Redesigning a small binder against a Providencia HEAT repeat protein

The target is a HEAT repeat domain-containing protein from Providencia, and the sequence here may be just one domain of it. The binding site is a mostly helical surface with adjoining loops, where hydrophobic side chains mix with polar and charged ones.

Target sequence: MDKVIVGMLTKLTFRVNDEIKIAAISALGDFKATIEYNDAIIRIIDLCQDPNKEVAVSAINTLSKLSIYFLHSSLPKH

The binder is a 74-residue minibinder that meets this site with two helices.

Starting sequence: NELEKIVEEKVDKFEKMLDKKVSKAEDAVVELVTEEGGSKEEIEEKIRRMRRFKEFLIAMYRSRLEEKLEELLQ

A model of the two together, with the target as the first chain:
Amino acid sequence: MDKVIVGMLTKLTFRVNDEIKIAAISALGDFKATIEYNDAIIRIIDLCQDPNKEVAVSAINTLSKLSIYFLHSSLPKH
Amino acid sequence: NELEKIVEEKVDKFEKMLDKKVSKAEDAVVELVTEEGGSKEEIEEKIRRMRRFKEFLIAMYRSRLEEKLEELLQ
């Protein structure tokens, strides 16, 4: 279920309509499972450079929100 | 061993790709947060979180790659 939801939202970020992009970006940011899907995160990172500044700001804010979800993670090793 | 070498090569390529994308995103943070009247402290915090996010993504990629390879060896 989570994979289908995140996948659909990620696909919506490729639409030409910037309002749809922003809505999809925001929804990805509200969905904790998003952090488990590298392609979704990489897409949001790419959207930080969107020519539409409203899309770019939305992407930046969404990355900041998502970063909170893994601040308690001990997954990285070194 | 050969599996560790394969993992390191793939992770290195992933990291290099991600470094380029994150660097461009950091530039966007500086520009766009400044335009909205954001403080230097806000910019630095967002960049710090992006860098931690990068490290998390690299660790997750490695973990999933290692898991996939272990499944192939069963």

All the structures and binding effects described here are computed rather than measured. Each round makes replacements in the baseline, meaning the best design so far, and is judged against it.

Round 1. Could L to G at position 32, with Y to H at position 61, cost the binder some of its grip? Prediction: yes, the grip loosens sharply. Binder L32 starts out against target K53, A56, V57 and I60, while binder Y61 only grazes target N38. The variant has no reliable bound arrangement. Glycine removes the side chain and tends to destabilise helices, making it the likelier culprit, though the two replacements are not separated. The starting design remains the baseline.

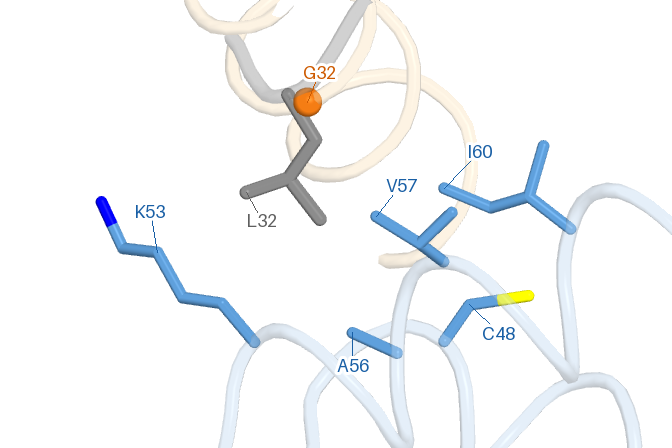
L to G at binder position 32, with the old side chain in gray, the new residue in orange and target C48, K53, A56, V57 and I60 in blue. The close-ups each come from a single predicted structure, whose polar contacts are dashed; the text follows the consensus of the predictions, so the two can differ.

Round 2. Do L to M at position 18 and M to S at position 60 favour or disfavour binding? Prediction: they do neither. Binder L18 only brushes target I45, whereas M18 rests on target I42. Binder S60 trades methionine's packing on target E36 for a hydrogen bond to target N38, and binder F56 loses target P76. Gains and losses may cancel, and neither replacement is kept.

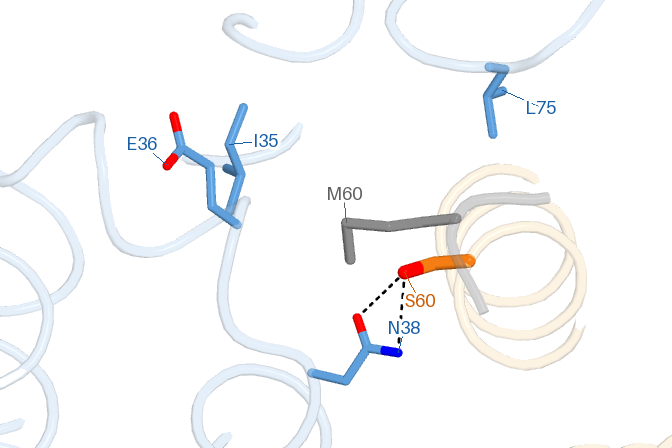
M to S at binder position 60, near target I35, E36, N38 and L75.

Round 3. Would you expect R to D at position 49 and F to I at position 53 to help the binder engage the target? Prediction: yes, they should help a great deal. Binder R49 simply leans on target S67, but the shorter D49 packs against and hydrogen bonds with both target S64 and S67. Serine hydroxyls are natural partners for a carboxylate. Binder I53 keeps target L63, S67 and F70 while giving up the ring's contacts with target I41 and L66. Binder K46 also gains a hydrogen bond to target N61. The smaller pair may let helix 2 seat better, and together they enter the baseline.

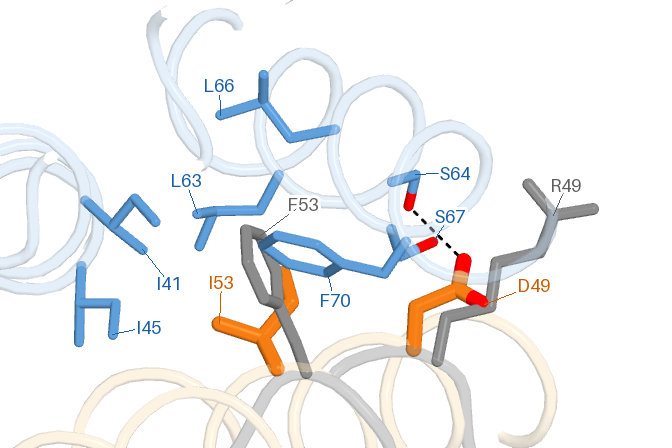
R to D at binder position 49 and F to I at position 53, facing target L63, S64, S67 and F70.

Round 4. What is your estimate: do F to W at position 56 and R to Q at position 64 improve, impair or maintain binding? Prediction: they likely maintain it. Binder W56 keeps target F70 and L75, adds target I35, S73, S74 and P76, and hydrogen bonds to the I35 backbone. Binder R52 also reaches target S67. However, binder Q64 loses arginine's hydrogen bond to the target E36 backbone, which may offset the larger ring's gains. The baseline stays.

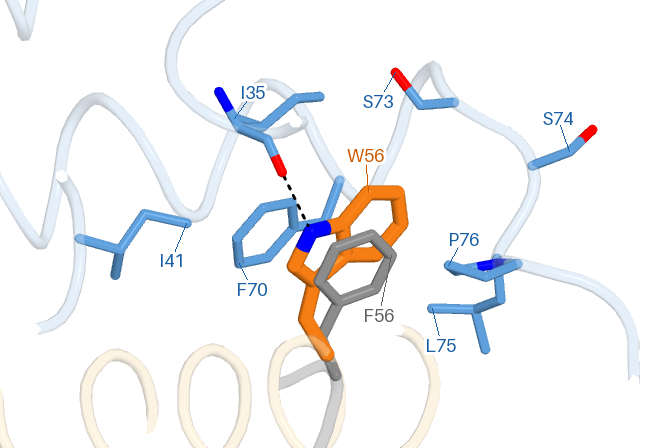
F to W at binder position 56, among target I35, F70, S73, S74, L75 and P76.

Round 5. Could L to V at position 32 and R to H at position 64 weaken the binder's hold? Prediction: yes, the hold weakens. The shorter binder V32 still touches target V57 and I60 but no longer reaches K53 or A56. Binder H64 loses the bond to the target E36 backbone and finds no lasting partner, and binder F56 slips off target L75. Reach may matter at both positions, and the pair is dropped.

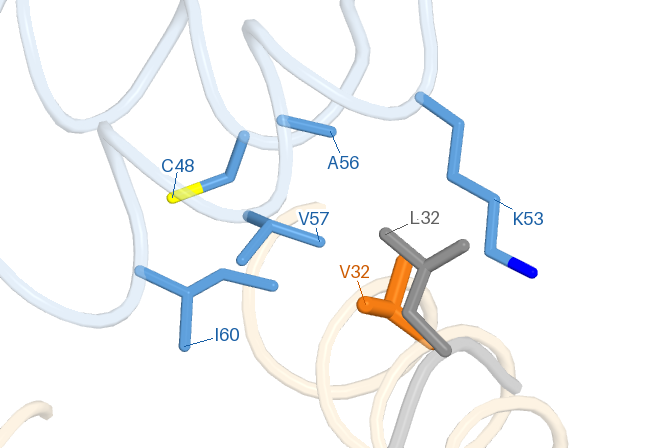
L to V at binder position 32, opposite target K53, A56, V57 and I60.

Round 6. Is binding favoured or disfavoured by K to Y at position 21 and R to L at position 64? Prediction: it is strongly disfavoured. In the baseline, binder K21 lies on target I42 and forms a salt bridge with target D46. Tyrosine cannot supply that charge, and leucine's side chain cannot make the hydrogen bond from binder R64 to the target E36 backbone. Either loss could matter, but the variant yields no trustworthy complex to inspect. It is set aside.

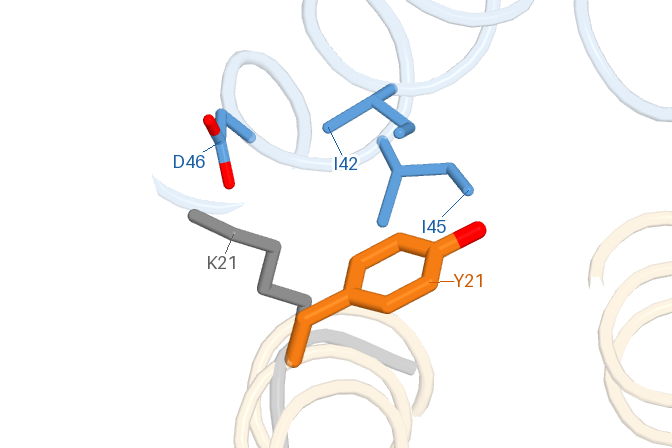
K to Y at binder position 21, laid onto the baseline's pose beside target I42, I45 and D46.

Round 7. Would you expect K to L at position 24 and I to N at position 53 to help engagement? Prediction: no, they should hinder it severely. Binder K24 normally rests on target Q49, and binder I53 on target L63, S67 and F70. No convincing binding pose emerges for the variant. A polar asparagine plausibly suits that largely hydrophobic patch poorly, though the leucine may share the blame. The baseline holds.

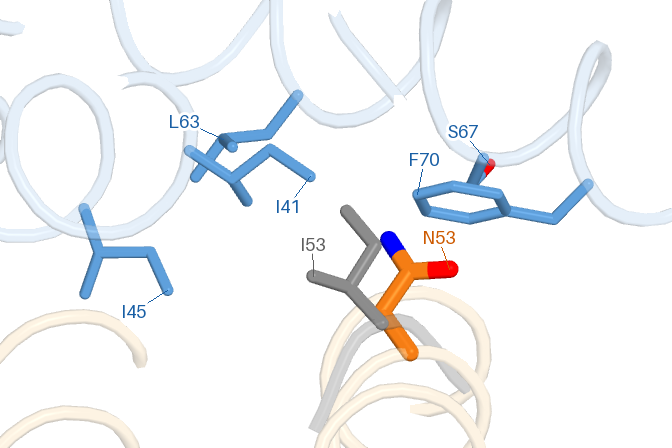
I to N at binder position 53, laid onto the baseline's pose near target L63, S67 and F70.

Round 8. Are K to L at position 24 and V to Y at position 29 likely to improve, impair or maintain binding? Prediction: they likely impair it badly. Binder positions 24 and 29 keep their partners, target Q49 and I60 respectively, but their neighbours shift. Binder A28 moves from target C48 to Q49, binder L32 loses target A56 and V57, and binder M50 picks up target I60. The bulky tyrosine may be pushing helix 1 out of place. Neither replacement is retained.

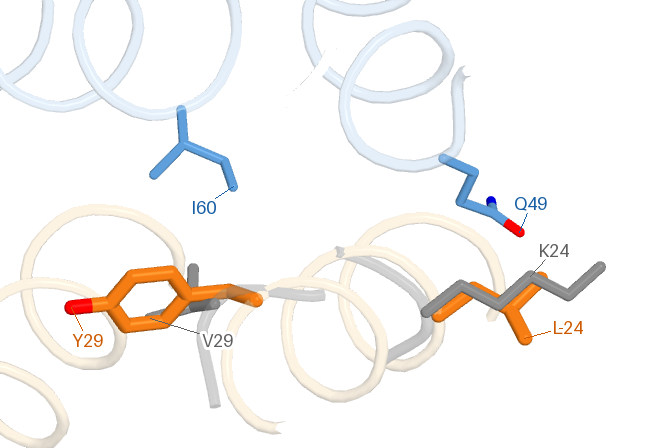
K to L at binder position 24 and V to Y at position 29, with target Q49 and I60.

Round 9. Could A to I at position 28 and L to F at position 57 cost the binder some grip? Prediction: yes, a great deal of it. Binder I28 adds target Q49 to alanine's contact with C48, and binder F57 adds target F70 to leucine's contacts with N38 and I41. Yet binder L32 loses target V57. Extra bulk may prop the surfaces apart even as it makes new contacts. The baseline is unchanged.

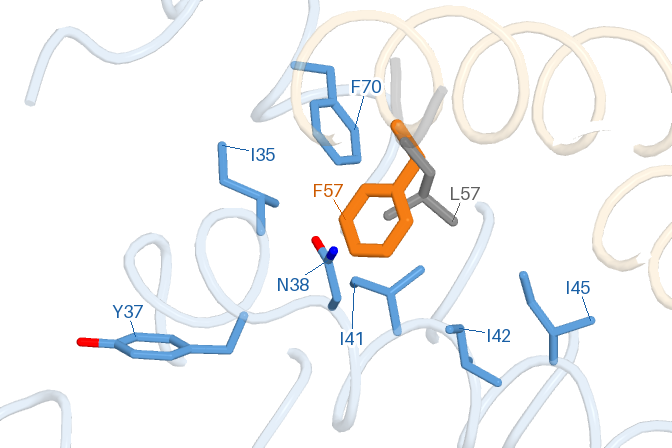
L to F at binder position 57, near target N38, I41 and F70.

Round 10. Do A to L at position 25 and F to Y at position 56 work for or against binding? Prediction: they work strongly against it. Binder L25 reaches beyond target C48 to I45 and L63. Binder Y56 keeps target F70 and trades L75 for packing and a backbone hydrogen bond at I35. Meanwhile binder A28 loses target C48 and binder K46 loses target I60, suggesting that the larger residues disturb a close fit. Both are discarded.

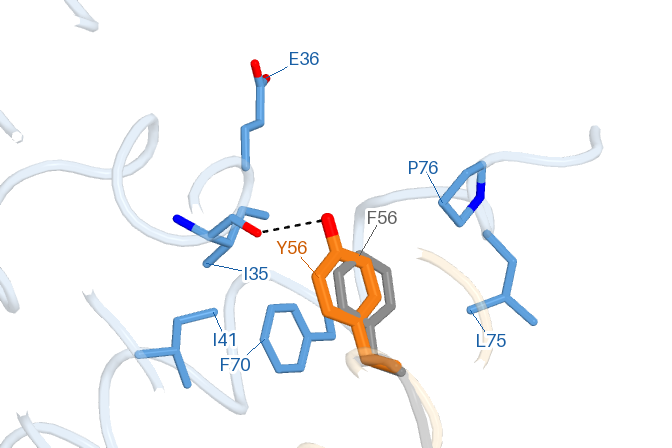
F to Y at binder position 56, with target I35, F70 and L75.

Round 11. Should D to Y at position 49 and I to N at position 53 help the binder engage? Prediction: no, they should hinder it. Binder Y49 still lies against target S64 and S67, but without aspartate's hydrogen bonds. Binder N53 bonds to the backbone of target L63 and S67 and touches F70, yet stops packing on L63. These new bonds apparently do not repay what is lost, so D49 and I53 stay in the baseline.

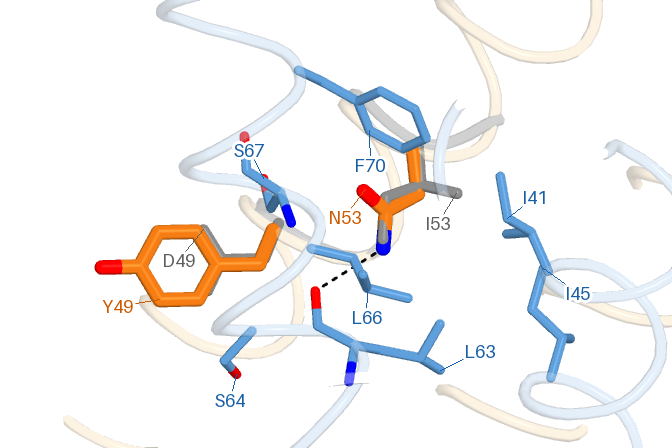
D to Y at binder position 49 and I to N at position 53, facing target L63, S64, S67 and F70.

Round 12. Would you estimate that L to F at position 18 and R to K at position 52 improve, impair or maintain binding? Prediction: they likely impair it severely. Binder F18 packs against target I42 and I45, which leucine only skims. Binder K52 hardly reaches target L71, where arginine makes firm contact. These modest changes do not explain so large a decline. The baseline carries on.

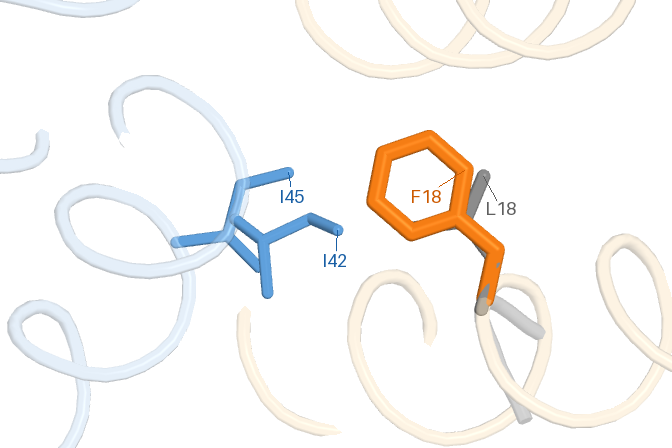
L to F at binder position 18, beside target I42 and I45.

Round 13. Could K to Y at position 24 and A to L at position 28 loosen the binder's grip? Prediction: yes, it loosens greatly. Binder Y24 adds target C48 to its Q49 contact, and binder L28 extends from target C48 to I60. At the same time, binder L32 loses target A56 and I60, and binder K46 also loses I60. Crowding around target C48 may displace these neighbours. The pair goes no further.

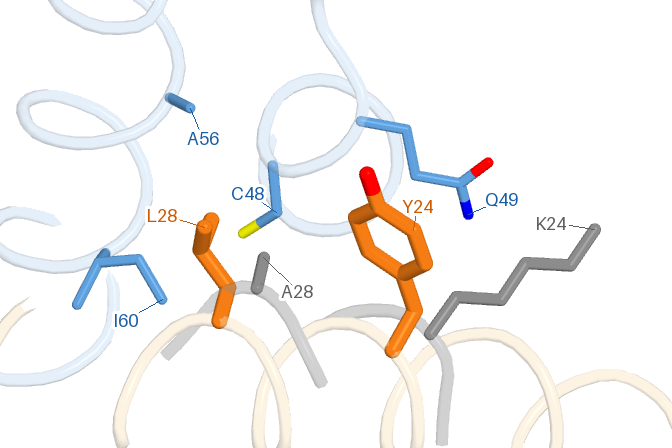
K to Y at binder position 24 and A to L at position 28, near target C48, Q49, A56 and I60.

Round 14. Do A to F at position 28 and F to Y at position 56 favour or disfavour binding? Prediction: they disfavour it. Binder F28 covers target Q49 as well as C48. Binder Y56 keeps target F70 and L75 and hydrogen bonds to the I35 backbone, while binder M60 loses target E36. Another larger residue at position 28 accompanies a decline, hinting at limited room, although tyrosine may contribute too. Neither is adopted.

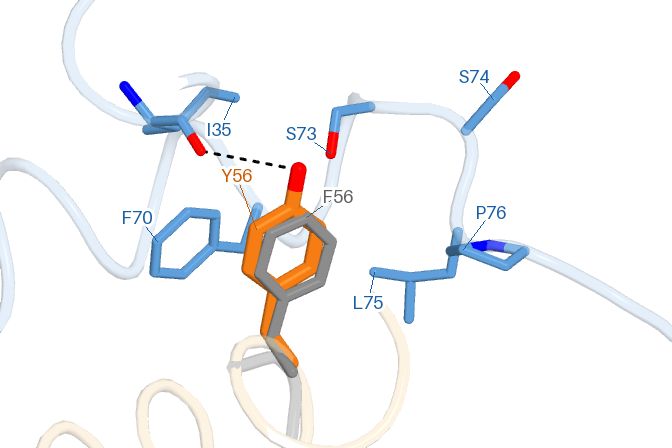
F to Y at binder position 56, surrounded by target I35, F70, S73, S74, L75 and P76.

Round 15. Would you expect M to R at position 17 and R to F at position 64 to aid engagement? Prediction: no, they should hinder it. Binder M17 only grazes target I42, and R17 has no stable partner. Binder F64 also makes no lasting contact, forfeiting the hydrogen bond to the target E36 backbone. That seems the more substantial loss, though round 4 suggests it can be tolerated or offset. The baseline stands.

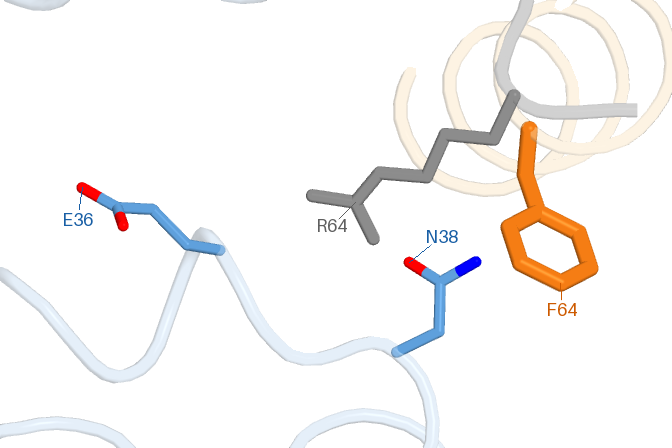
R to F at binder position 64, near target E36 and N38.

Round 16. Will L to I at position 57 and Y to W at position 61 improve, impair or maintain binding? Prediction: they likely impair it. Binder I57 touches target N38 and I41 as leucine does, and binder W61, like tyrosine, only brushes N38. Binder F56 loses target L75, but otherwise the contacts offer little explanation. These replacements are left behind.

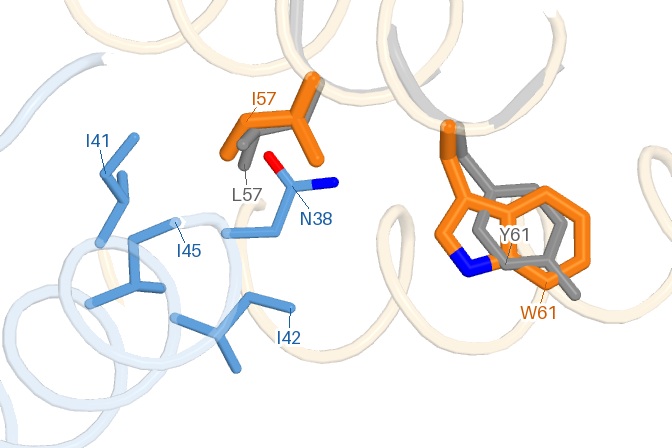
L to I at binder position 57 and Y to W at position 61, with target N38, I41, I42 and I45.

Round 17. Could K to H at position 46 and M to R at position 60 cost the binder some of its grip? Prediction: no, the grip tightens. Binder H46 stays on target I60 and switches its hydrogen bond from target N61 to S64. Binder R60 keeps methionine's packing on target E36 and P76, adding a salt bridge to E36 and hydrogen bonds to target N38 and the I35 backbone. Binder R64 now forms a salt bridge with that glutamate too. Binder V22 gains target I45, and binder L57 trades target N38 for F70. Arginine's long, positively charged side chain seems well matched to this acidic spot, though histidine may share the credit. Both enter the baseline.

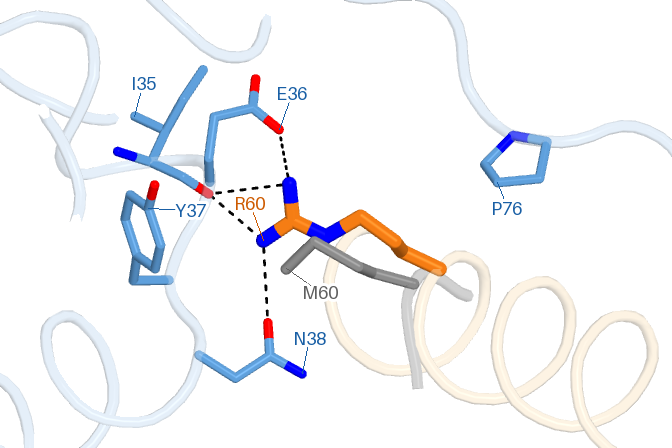
M to R at binder position 60, among target I35, E36, Y37, N38 and P76.

The best design overall carries the replacements from rounds 3 and 17: H46, D49, I53 and R60. It is predicted to bind far better than the starting design, with a confidently modelled interface.

Final sequence: NELEKIVEEKVDKFEKMLDKKVSKAEDAVVELVTEEGGSKEEIEEHIRDMRRIKEFLIARYRSRLEEKLEELLQ

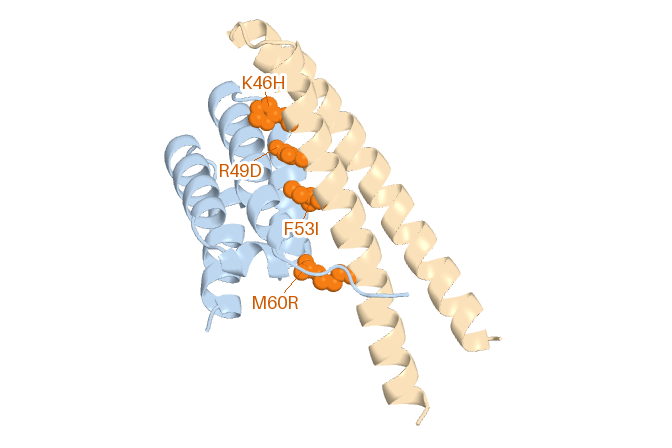
The whole final complex, with the target in pale blue, the binder in pale orange and the side chains that differ from the start as orange spheres.

What does this target want from a binder? The replacements all come in pairs, so single-position preferences are inferences. On helix 1, the predictions favour small residues at binder positions 25 and 28 against target C48, a compact V29 on target I60, and L32 reaching across target K53, A56, V57 and I60. They also favour keeping binder K21 by target D46 and binder K24 by target Q49.

On helix 2, the predictions favour hydrogen bonding from binder H46 and D49 to the target's serines, and hydrophobic residues at binder positions 53, 56 and 57 around target F70. Binder position 56 appears to accept either F or W. Arginines at binder positions 60 and 64 suit target E36 and the nearby backbone.

The changes to avoid, on these predictions, are extra bulk near target C48 and I60, a shorter side chain at binder position 32, asparagine at position 53, and the loss of charged or hydrogen-bonding partners without compensation. A larger side chain often makes new contacts here while the design as a whole is predicted to bind less well.